An arginine at the start of a helix marks this site on the HTH luxR-type domain-containing protein from Hyphomicrobiales. Nearby lie lysines, glutamates and a loop carrying isoleucine and leucine. The binder is a helical minibinder of 94 residues. All structures and outcomes here are computed, so each verdict on binding is a prediction, not a measurement.

Target sequence: MSCAEGCAMNHADRPSRIPLTRTELKCLRYVAQGWSDDEIGRSLILSRQEVESVLTNTINKLGTPNRSAAVAKADRLGLFSESLSGNPYPEATDHKKWS

Starting design: SKLRRLRRLFRRLAETLDEEERRYLERQAERFFELVRRAGEFSEEVIREFAEEALRNWDEDVREDPVLRDLSREEGENILRRMVRLAEEVLAAN

Co-folded model of the target and the binder:
Amino acid sequence: MSCAEGCAMNHADRPSRIPLTRTELKCLRYVAQGWSDDEIGRSLILSRQEVESVLTNTINKLGTPNRSAAVAKADRLGLFSESLSGNPYPEATDHKKWS
Amino acid sequence: SKLRRLRRLFRRLAETLDEEERRYLERQAERFFELVRRAGEFSEEVIREFAEEALRNWDEDVREDPVLRDLSREEGENILRRMVRLAEEVLAAN
Repeated sequence: MSCAEGCAMNHADRPSRIPLTRTELKCLRYVAQGWSDDEIGRSLILSRQEVESVLTNTINKLGTPNRSAAVAKADRLGLFSESLSGNPYPEATDHKKWS
Repeated sequence: SKLRRLRRLFRRLAETLDEEERRYLERQAERFFELVRRAGEFSEEVIREFAEEALRNWDEDVREDPVLRDLSREEGENILRRMVRLAEEVLAAN
């Protein structure tokens, strides 16, 4: 599974062939934080049916059997650590090393 | 007015979005209100026409605007559905 584009990030640990949308990642992040579907919908301006549909698609795209497994896989893949979406992983190292 | 309420709702939706998504929403919102103005009415037919035109224009919009290059069609369609739902809810309200 090596890639000619360079070896720095050629691991195949990324999500499946169908990447998560930004809304899917946000919904999953809120699930990880313990939010209810109603709370998610109010925060993201989604109906309850839309929240359920988004999370079902997310679970399927990640190839996992349920929400808890999807959260764990997203965590393992580092999907929650993008700077634009906030960081669920504390930057526990010295702040001056992060640029 | 219903249009003022809808503008407020689109602004609230924009606050939940990342930069590329917000750029797309803002362009579609501008088109929506222009369509309402041109039609002289806020109606189900205007909402439907807006959605059809937005989908028809997808390839040109993404090609024309480099900021939108990273926005997937799935993400754009999600934004459009939410805009349509909000417009329909405002239209149907008292």

Residues belong to the binder unless marked as the target's. In the starting model, acidic side chains gather around target Arg22, Lys26 and Lys61, while the binder's fourth helix lies along target Leu44 to Glu50. Each mutant is made from the working design, the best so far, and compared with it.

## Mutant 1: L71R and L86I

Leu71, in a loop, grazes target Arg22, and Leu86, in helix 4, rests on target Ile45. The binder bearing L71R and L86I is predicted to underperform the working design by a wide margin. No reliable complex emerges. Arg71 may repel target Arg22, or the branched Ile86 may fit its helix poorly. Neither mutation is kept.

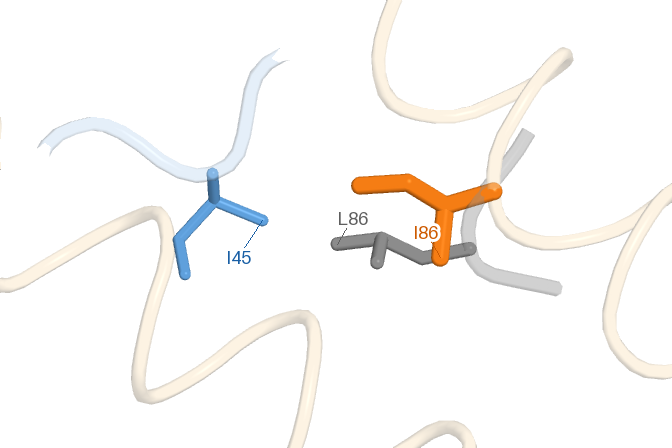
L86I beside target Ile45, with the old side chain gray, the new one orange and the target blue. Each close-up shows one of several predicted models, with close polar atoms joined by dashes; the description keeps to bonds found in a majority of the models.

## Mutant 2: E74W and R82M

Consider E74W with R82M, both in helix 4. Glu74 touches target Thr21 and forms a salt bridge with target Lys61, despite lying near target Glu24. Arg82 hydrogen-bonds to target Thr23 and the backbone of target Leu44, and leans on target Leu46. Predicted affinity is sharply lowered, and the model cannot place the binder with confidence. Losing the charged groups at both positions is a plausible cause.

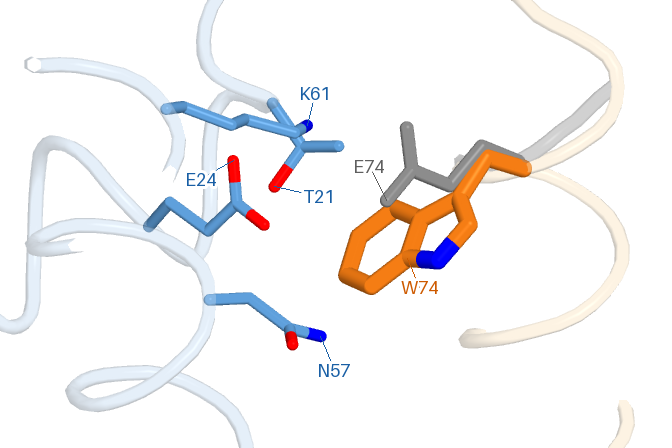
E74W overlaid near target Thr21, Glu24, Asn57 and Lys61.

## Mutant 3: E20S and L86N

Glu20, in helix 2, only brushes target Arg22, while Leu86 covers target Ile45. The binder bearing E20S and L86N is expected to engage the target far less tightly than the working design does. Its position is uncertain. A polar asparagine is a poor partner for isoleucine, which makes L86N the likelier cause, though it is not tested alone.

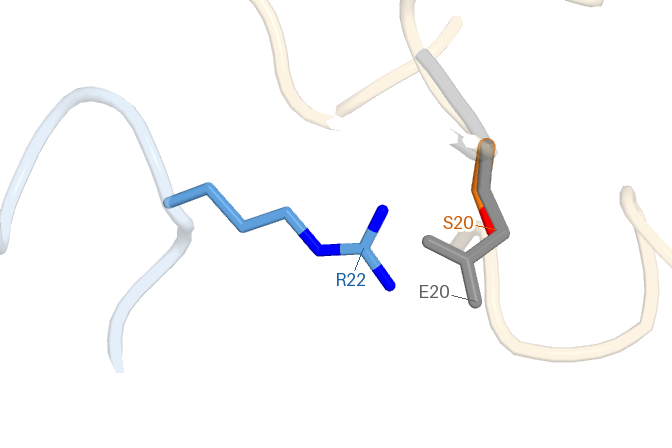
E20S overlaid near target Arg22.

## Mutant 4: T16D and R82K

Thr16, in helix 1, sits against target Leu44 and hydrogen-bonds through its backbone to target Lys26. Arg82 bonds to target Thr23 and Leu44. When T16D and R82K are introduced, predicted binding is greatly weakened, leaving no dependable structure. Aspartate would put a charge against a leucine. Lysine keeps arginine's charge but lacks the broad guanidinium group that can donate hydrogen bonds in several directions.

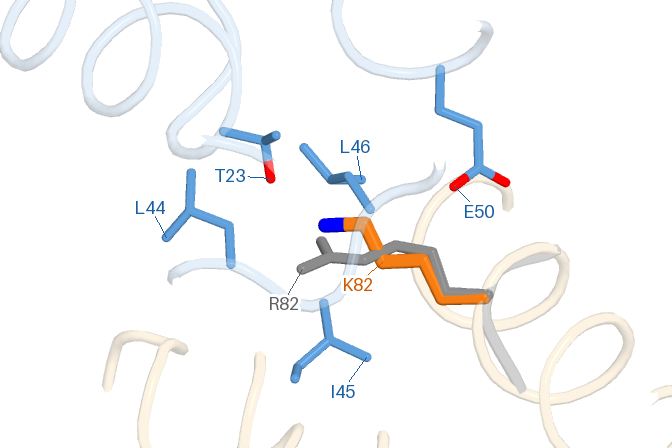
R82K overlaid near target Thr23, Leu44, Ile45, Leu46 and Glu50.

## Mutant 5: R12Q and L71K

Arg12, in helix 1, has a glancing contact with target Ile45, as Leu71 does with target Arg22. The binder bearing R12Q and L71K is predicted to fall far short of the working design. The model finds no convincing placement. Such light contacts hardly explain the drop, although both replacements of Leu71 bring a positive charge near target Arg22.

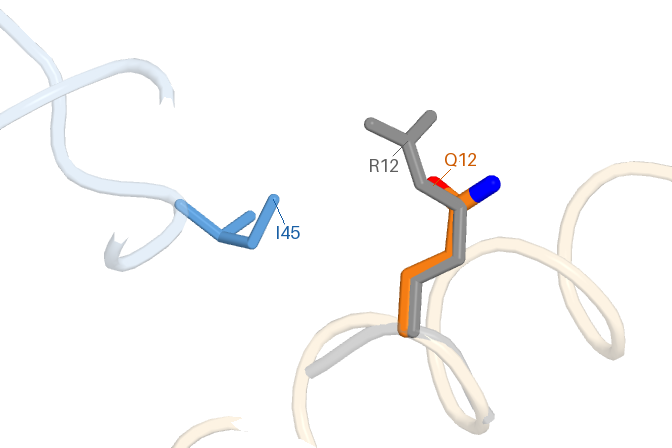
R12Q overlaid near target Ile45.

## Mutant 6: R12G and E74Y

Consider R12G and E74Y, at the residues that skim target Ile45 and pair with target Lys61, respectively. Computed affinity is much lower than the working design's, and the binding mode is unresolved. Tyrosine, like tryptophan, cannot supply the salt bridge, and glycine may also loosen helix 1.

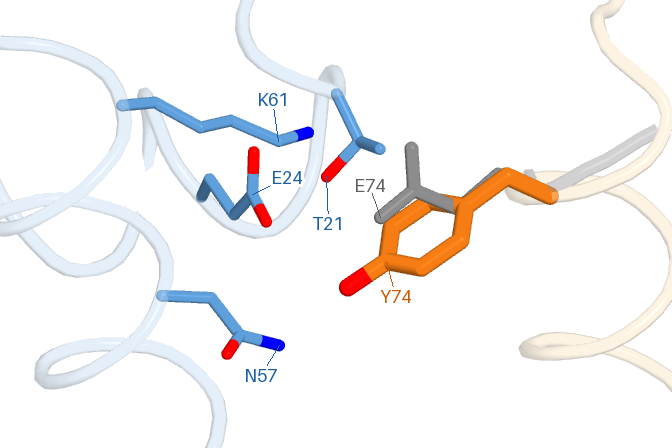
E74Y overlaid near target Thr21, Glu24, Asn57 and Lys61.

## Mutant 7: D18E and R82I

Asp18 lies in a loop against target Arg22, and Arg82 reaches the backbone of target Leu44. With D18E and R82I, the binder is modelled as holding the target far less tightly. No trustworthy complex results. D18E keeps its charge and only lengthens the side chain, so suspicion falls more on isoleucine, whose side chain cannot hydrogen-bond.

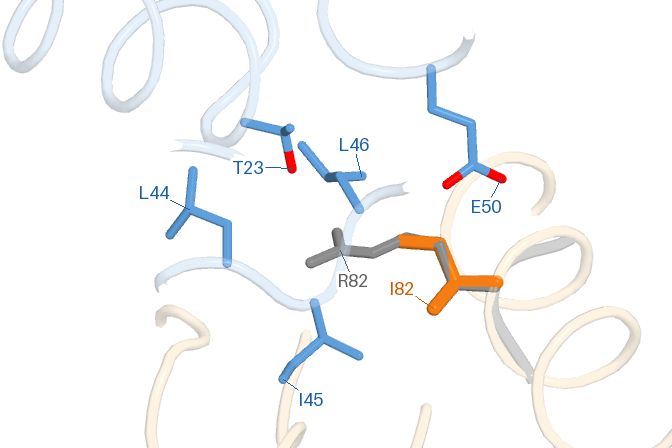
R82I overlaid near target Thr23, Leu44, Ile45, Leu46 and Glu50.

## Mutant 8: L3I and R81Q

Neither Leu3, in helix 1, nor Arg81, in helix 4, has a lasting contact with the target. When L3I and R81Q are introduced, predicted binding improves. Ile3 remains out of contact, and Gln81 just reaches target Glu50. The contacts offer little explanation, though removing a positive charge next to Arg82 and Arg85 might ease repulsion within the helix. Both mutations enter the working design.

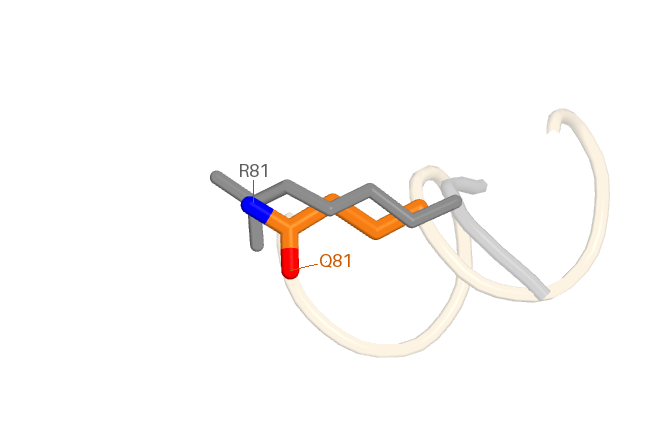
R81Q, with no target residue close enough to be drawn.

## Mutant 9: R12S and R85N

Arg12 grazes target Ile45. Arg85, in helix 4, hydrogen-bonds to the backbone of that residue, lies against target Ser47 and forms a salt bridge with target Glu50. The binder bearing R12S and R85N is predicted to underperform the working design. Ser12 now rests on target Ile45, Asn85 hydrogen-bonds to target Glu50, and Asn78 gains a hydrogen bond to target Thr23. These apparently do not make up for the lost salt bridge and backbone bond, and the mutant is set aside.

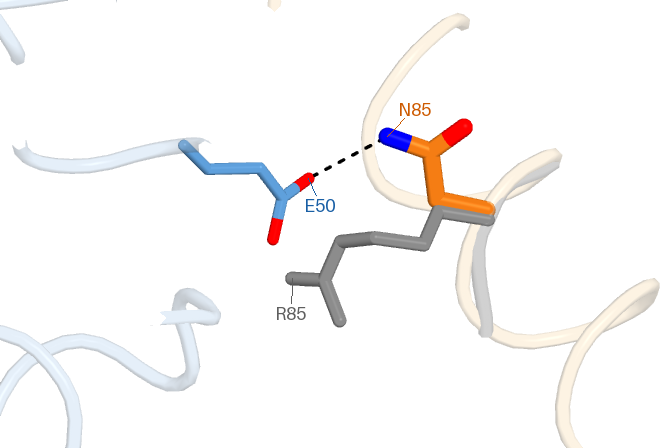
R85N near target Glu50, with the old binder laid onto the new pose.

## Mutant 10: E20F and R85P

Consider E20F and R85P. In the working design, Glu20 now forms a salt bridge with target Arg22, and Arg85 forms one with target Glu50. Predicted affinity drops steeply, and the binder has no settled position. Both charge pairs become impossible, and proline probably distorts helix 4 as well.

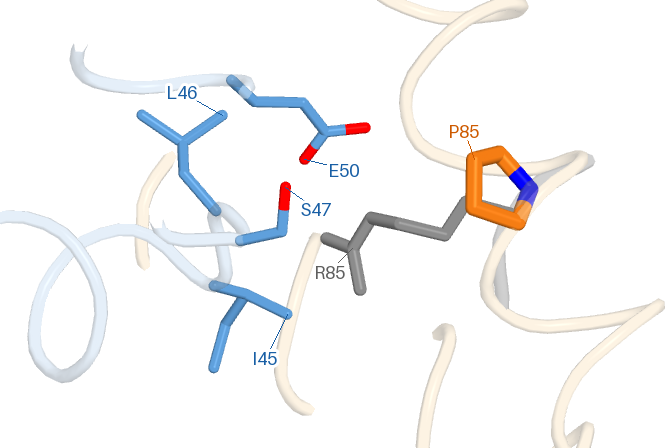
R85P overlaid near target Ile45, Leu46, Ser47 and Glu50.

## Mutant 11: R12E and T16V

Arg12 and Thr16, a helical turn apart, face target Ile45 and Leu44. The binder bearing R12E and T16V is expected to engage the target much less tightly than the working design does. Its contacts cannot be assigned reliably. Valine keeps threonine's shape without the hydroxyl, so that group may matter, but the charge reversal at position 12 could equally be responsible.

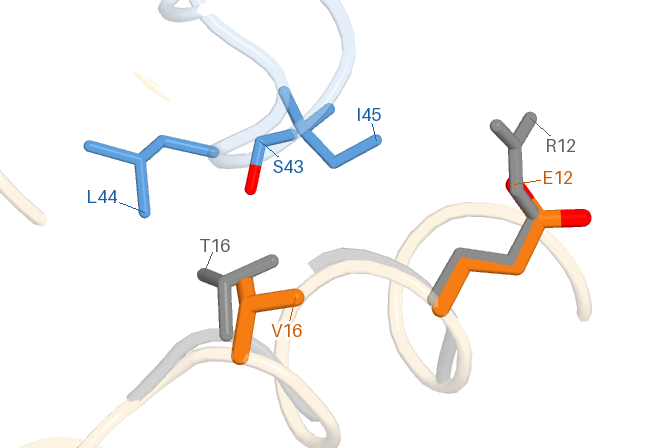
T16V and R12E overlaid near target Ser43, Leu44 and Ile45.

## Mutant 12: D70Q and R82E

The backbone of Asp70, in a loop, hydrogen-bonds to target Arg22, and Arg82 bonds to target Thr23 and Leu44. When D70Q and R82E are introduced, computed binding is severely weakened, with no credible docking. Glutamate cannot donate a hydrogen bond to a backbone carbonyl, and D70Q removes a negative charge near target Arg22. Either could contribute.

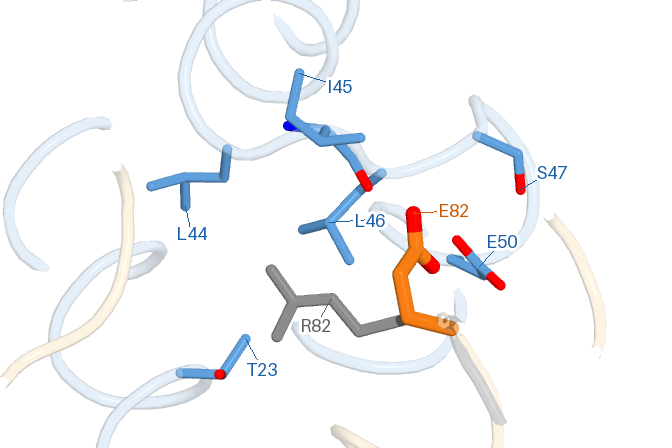
R82E overlaid near target Thr23, Leu44 to Ser47, and Glu50.

## Mutant 13: T16S and E21L

Thr16 contacts target Leu44 and Lys26. Glu21, in helix 2, lies against target Arg22 and forms a salt bridge with target Lys26. The binder bearing T16S and E21L is predicted to perform far below the working design. The model settles on no clear arrangement. Serine offers target Leu44 less surface, and leucine withdraws an acid from a basic patch, so both may cost something.

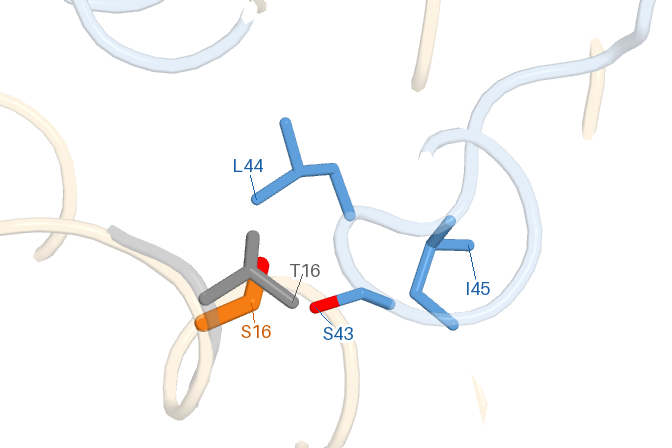
T16S overlaid near target Ser43, Leu44 and Ile45.

## Mutant 14: T16Y and E74I

Consider T16Y and E74I, which replace the residues meeting target Leu44 and Lys61. Expected affinity is greatly lowered, and the complex is poorly defined. Tyrosine may be too bulky where the binder's backbone approaches the target closely. Isoleucine, like the aromatic residues tried at position 74, leaves target Lys61 without its acidic partner.

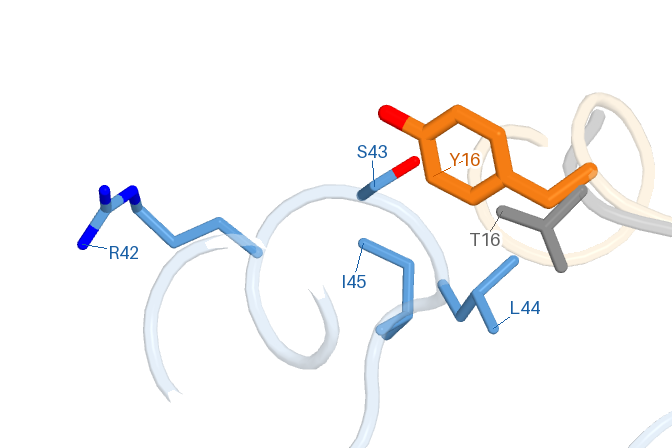
T16Y overlaid near target Arg42, Ser43, Leu44 and Ile45.

## Mutant 15: E15R and E19P

Glu15, in helix 1, and Glu19, at the start of helix 2, make no consistent contact with the target. The binder bearing E15R and E19P is predicted to engage the target more tightly than the working design does. The new residues also stay clear of the target, but Asp18, between them, gains a salt bridge with target Lys26. Proline often suits a helix's first turn and may help position that loop, though the two effects cannot be separated. Both mutations are carried forward.

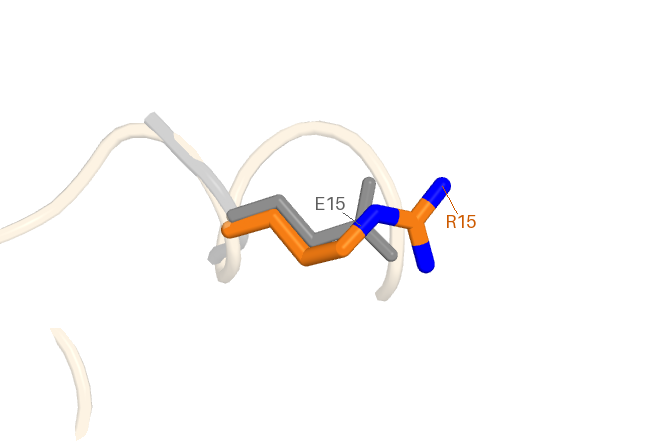
E15R, with no target residue near enough to be shown.

## Mutant 16: R7K and E60R

Arg7, in helix 1, and Glu60, in helix 3, have no regular target partner. When R7K and E60R are introduced, predicted binding is essentially unchanged. Neither replacement makes a stable contact, which probably explains why even a charge reversal is tolerated. The working design stays as it is.

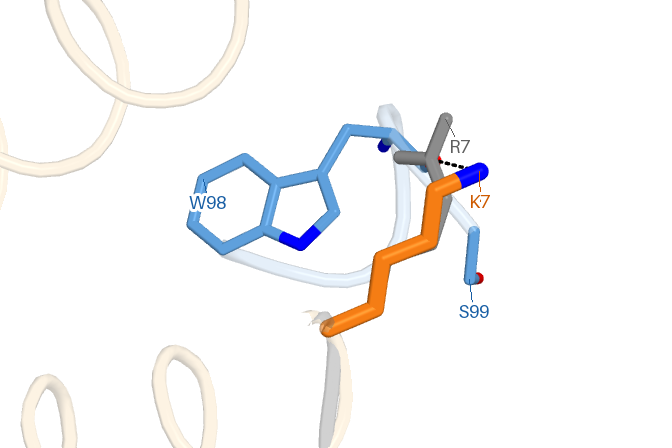
R7K with target Trp98 and Ser99, the old binder laid onto the new pose.

## Mutant 17: N78L and V84A

In helix 4, Asn78 lightly touches target Thr23 and Val54, while Val84 has no persistent target contact. The binder bearing N78L and V84A is predicted to outperform the working design. Leu78 packs against target Thr23, Ala84 stays out of contact, and Arg82 loses its hydrogen bond to target Thr23. Nonpolar packing on the threonine may outweigh that loss, and both new residues favor helices more than the old ones. The pair joins the working design.

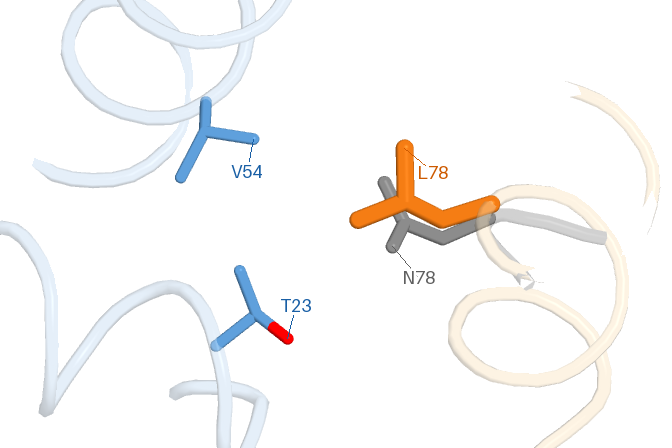
N78L beside target Thr23 and Val54.

## Mutant 18: R7K and E20A

Consider R7K and E20A. Arg7 has no steady partner on the target, while Glu20 forms a salt bridge with target Arg22. Predicted affinity is neither raised nor lowered appreciably. Lys7 makes no lasting contact, Ala20 only skims target Arg22, and Glu21 regains a salt bridge with target Lys26. Neighboring acids seem able to compensate for Glu20, suggesting that its bridge was not the main loss in mutants 3 and 10. Neither mutation is adopted.

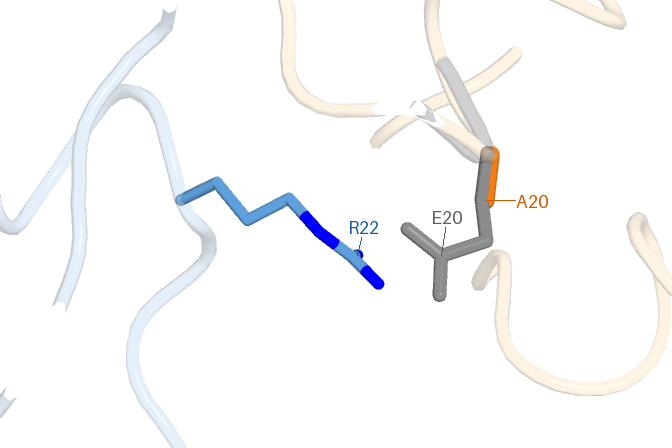
E20A near target Arg22, with the old binder laid onto the new pose.

## What the target wants

The best design is mutant 17, carrying L3I, E15R, E19P, N78L, R81Q and V84A. It is predicted to bind far better than the starting design, with a confidently modelled interface.

Final design: SKIRRLRRLFRRLARTLDPEERRYLERQAERFFELVRRAGEFSEEVIREFAEEALRNWDEDVREDPVLRDLSREEGELILQRMARLAEEVLAAN

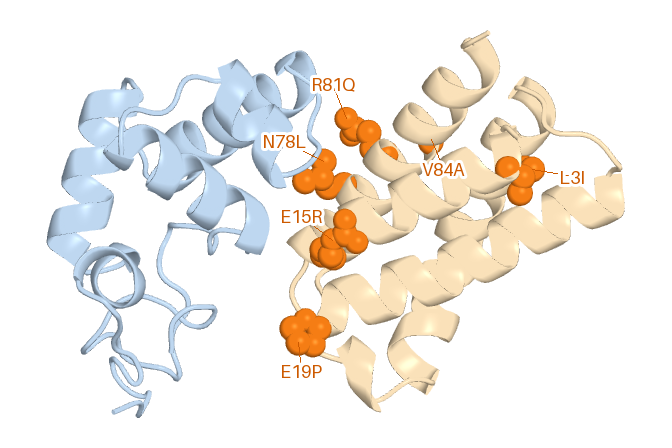
The final complex, with the target pale blue, the binder pale orange and side chains that differ from the start as orange spheres.

The predictions favor acidic side chains around the target's basic patch. Asp18, Glu20 and Glu75 form salt bridges with target Arg22, with Glu21 packed alongside. Asp18 also pairs with target Lys26, and Glu74 with target Lys61. Of these acids, Glu20 appears dispensable.

Along the target's loop, they favor arginine at positions 82 and 85, bonding to the backbones of target Leu44 and Ile45, with Arg85 also pairing with target Glu50. Nonpolar contacts complete the interface: Leu13 and Leu86 on target Ile45, Leu78 on target Thr23, and the compact Thr16 on target Leu44.

Because every mutant pairs two mutations, the lessons about single positions are inferences. Still, the predictions argue against replacing Arg12, Thr16, Glu74, Arg82, Arg85 or Leu86, and against positive charge at position 71 or proline within helix 4. Even conservative swaps appear in mutants with large predicted losses. The predicted gains all come from changing residues with little or no target contact, while leaving the main contact residues in place.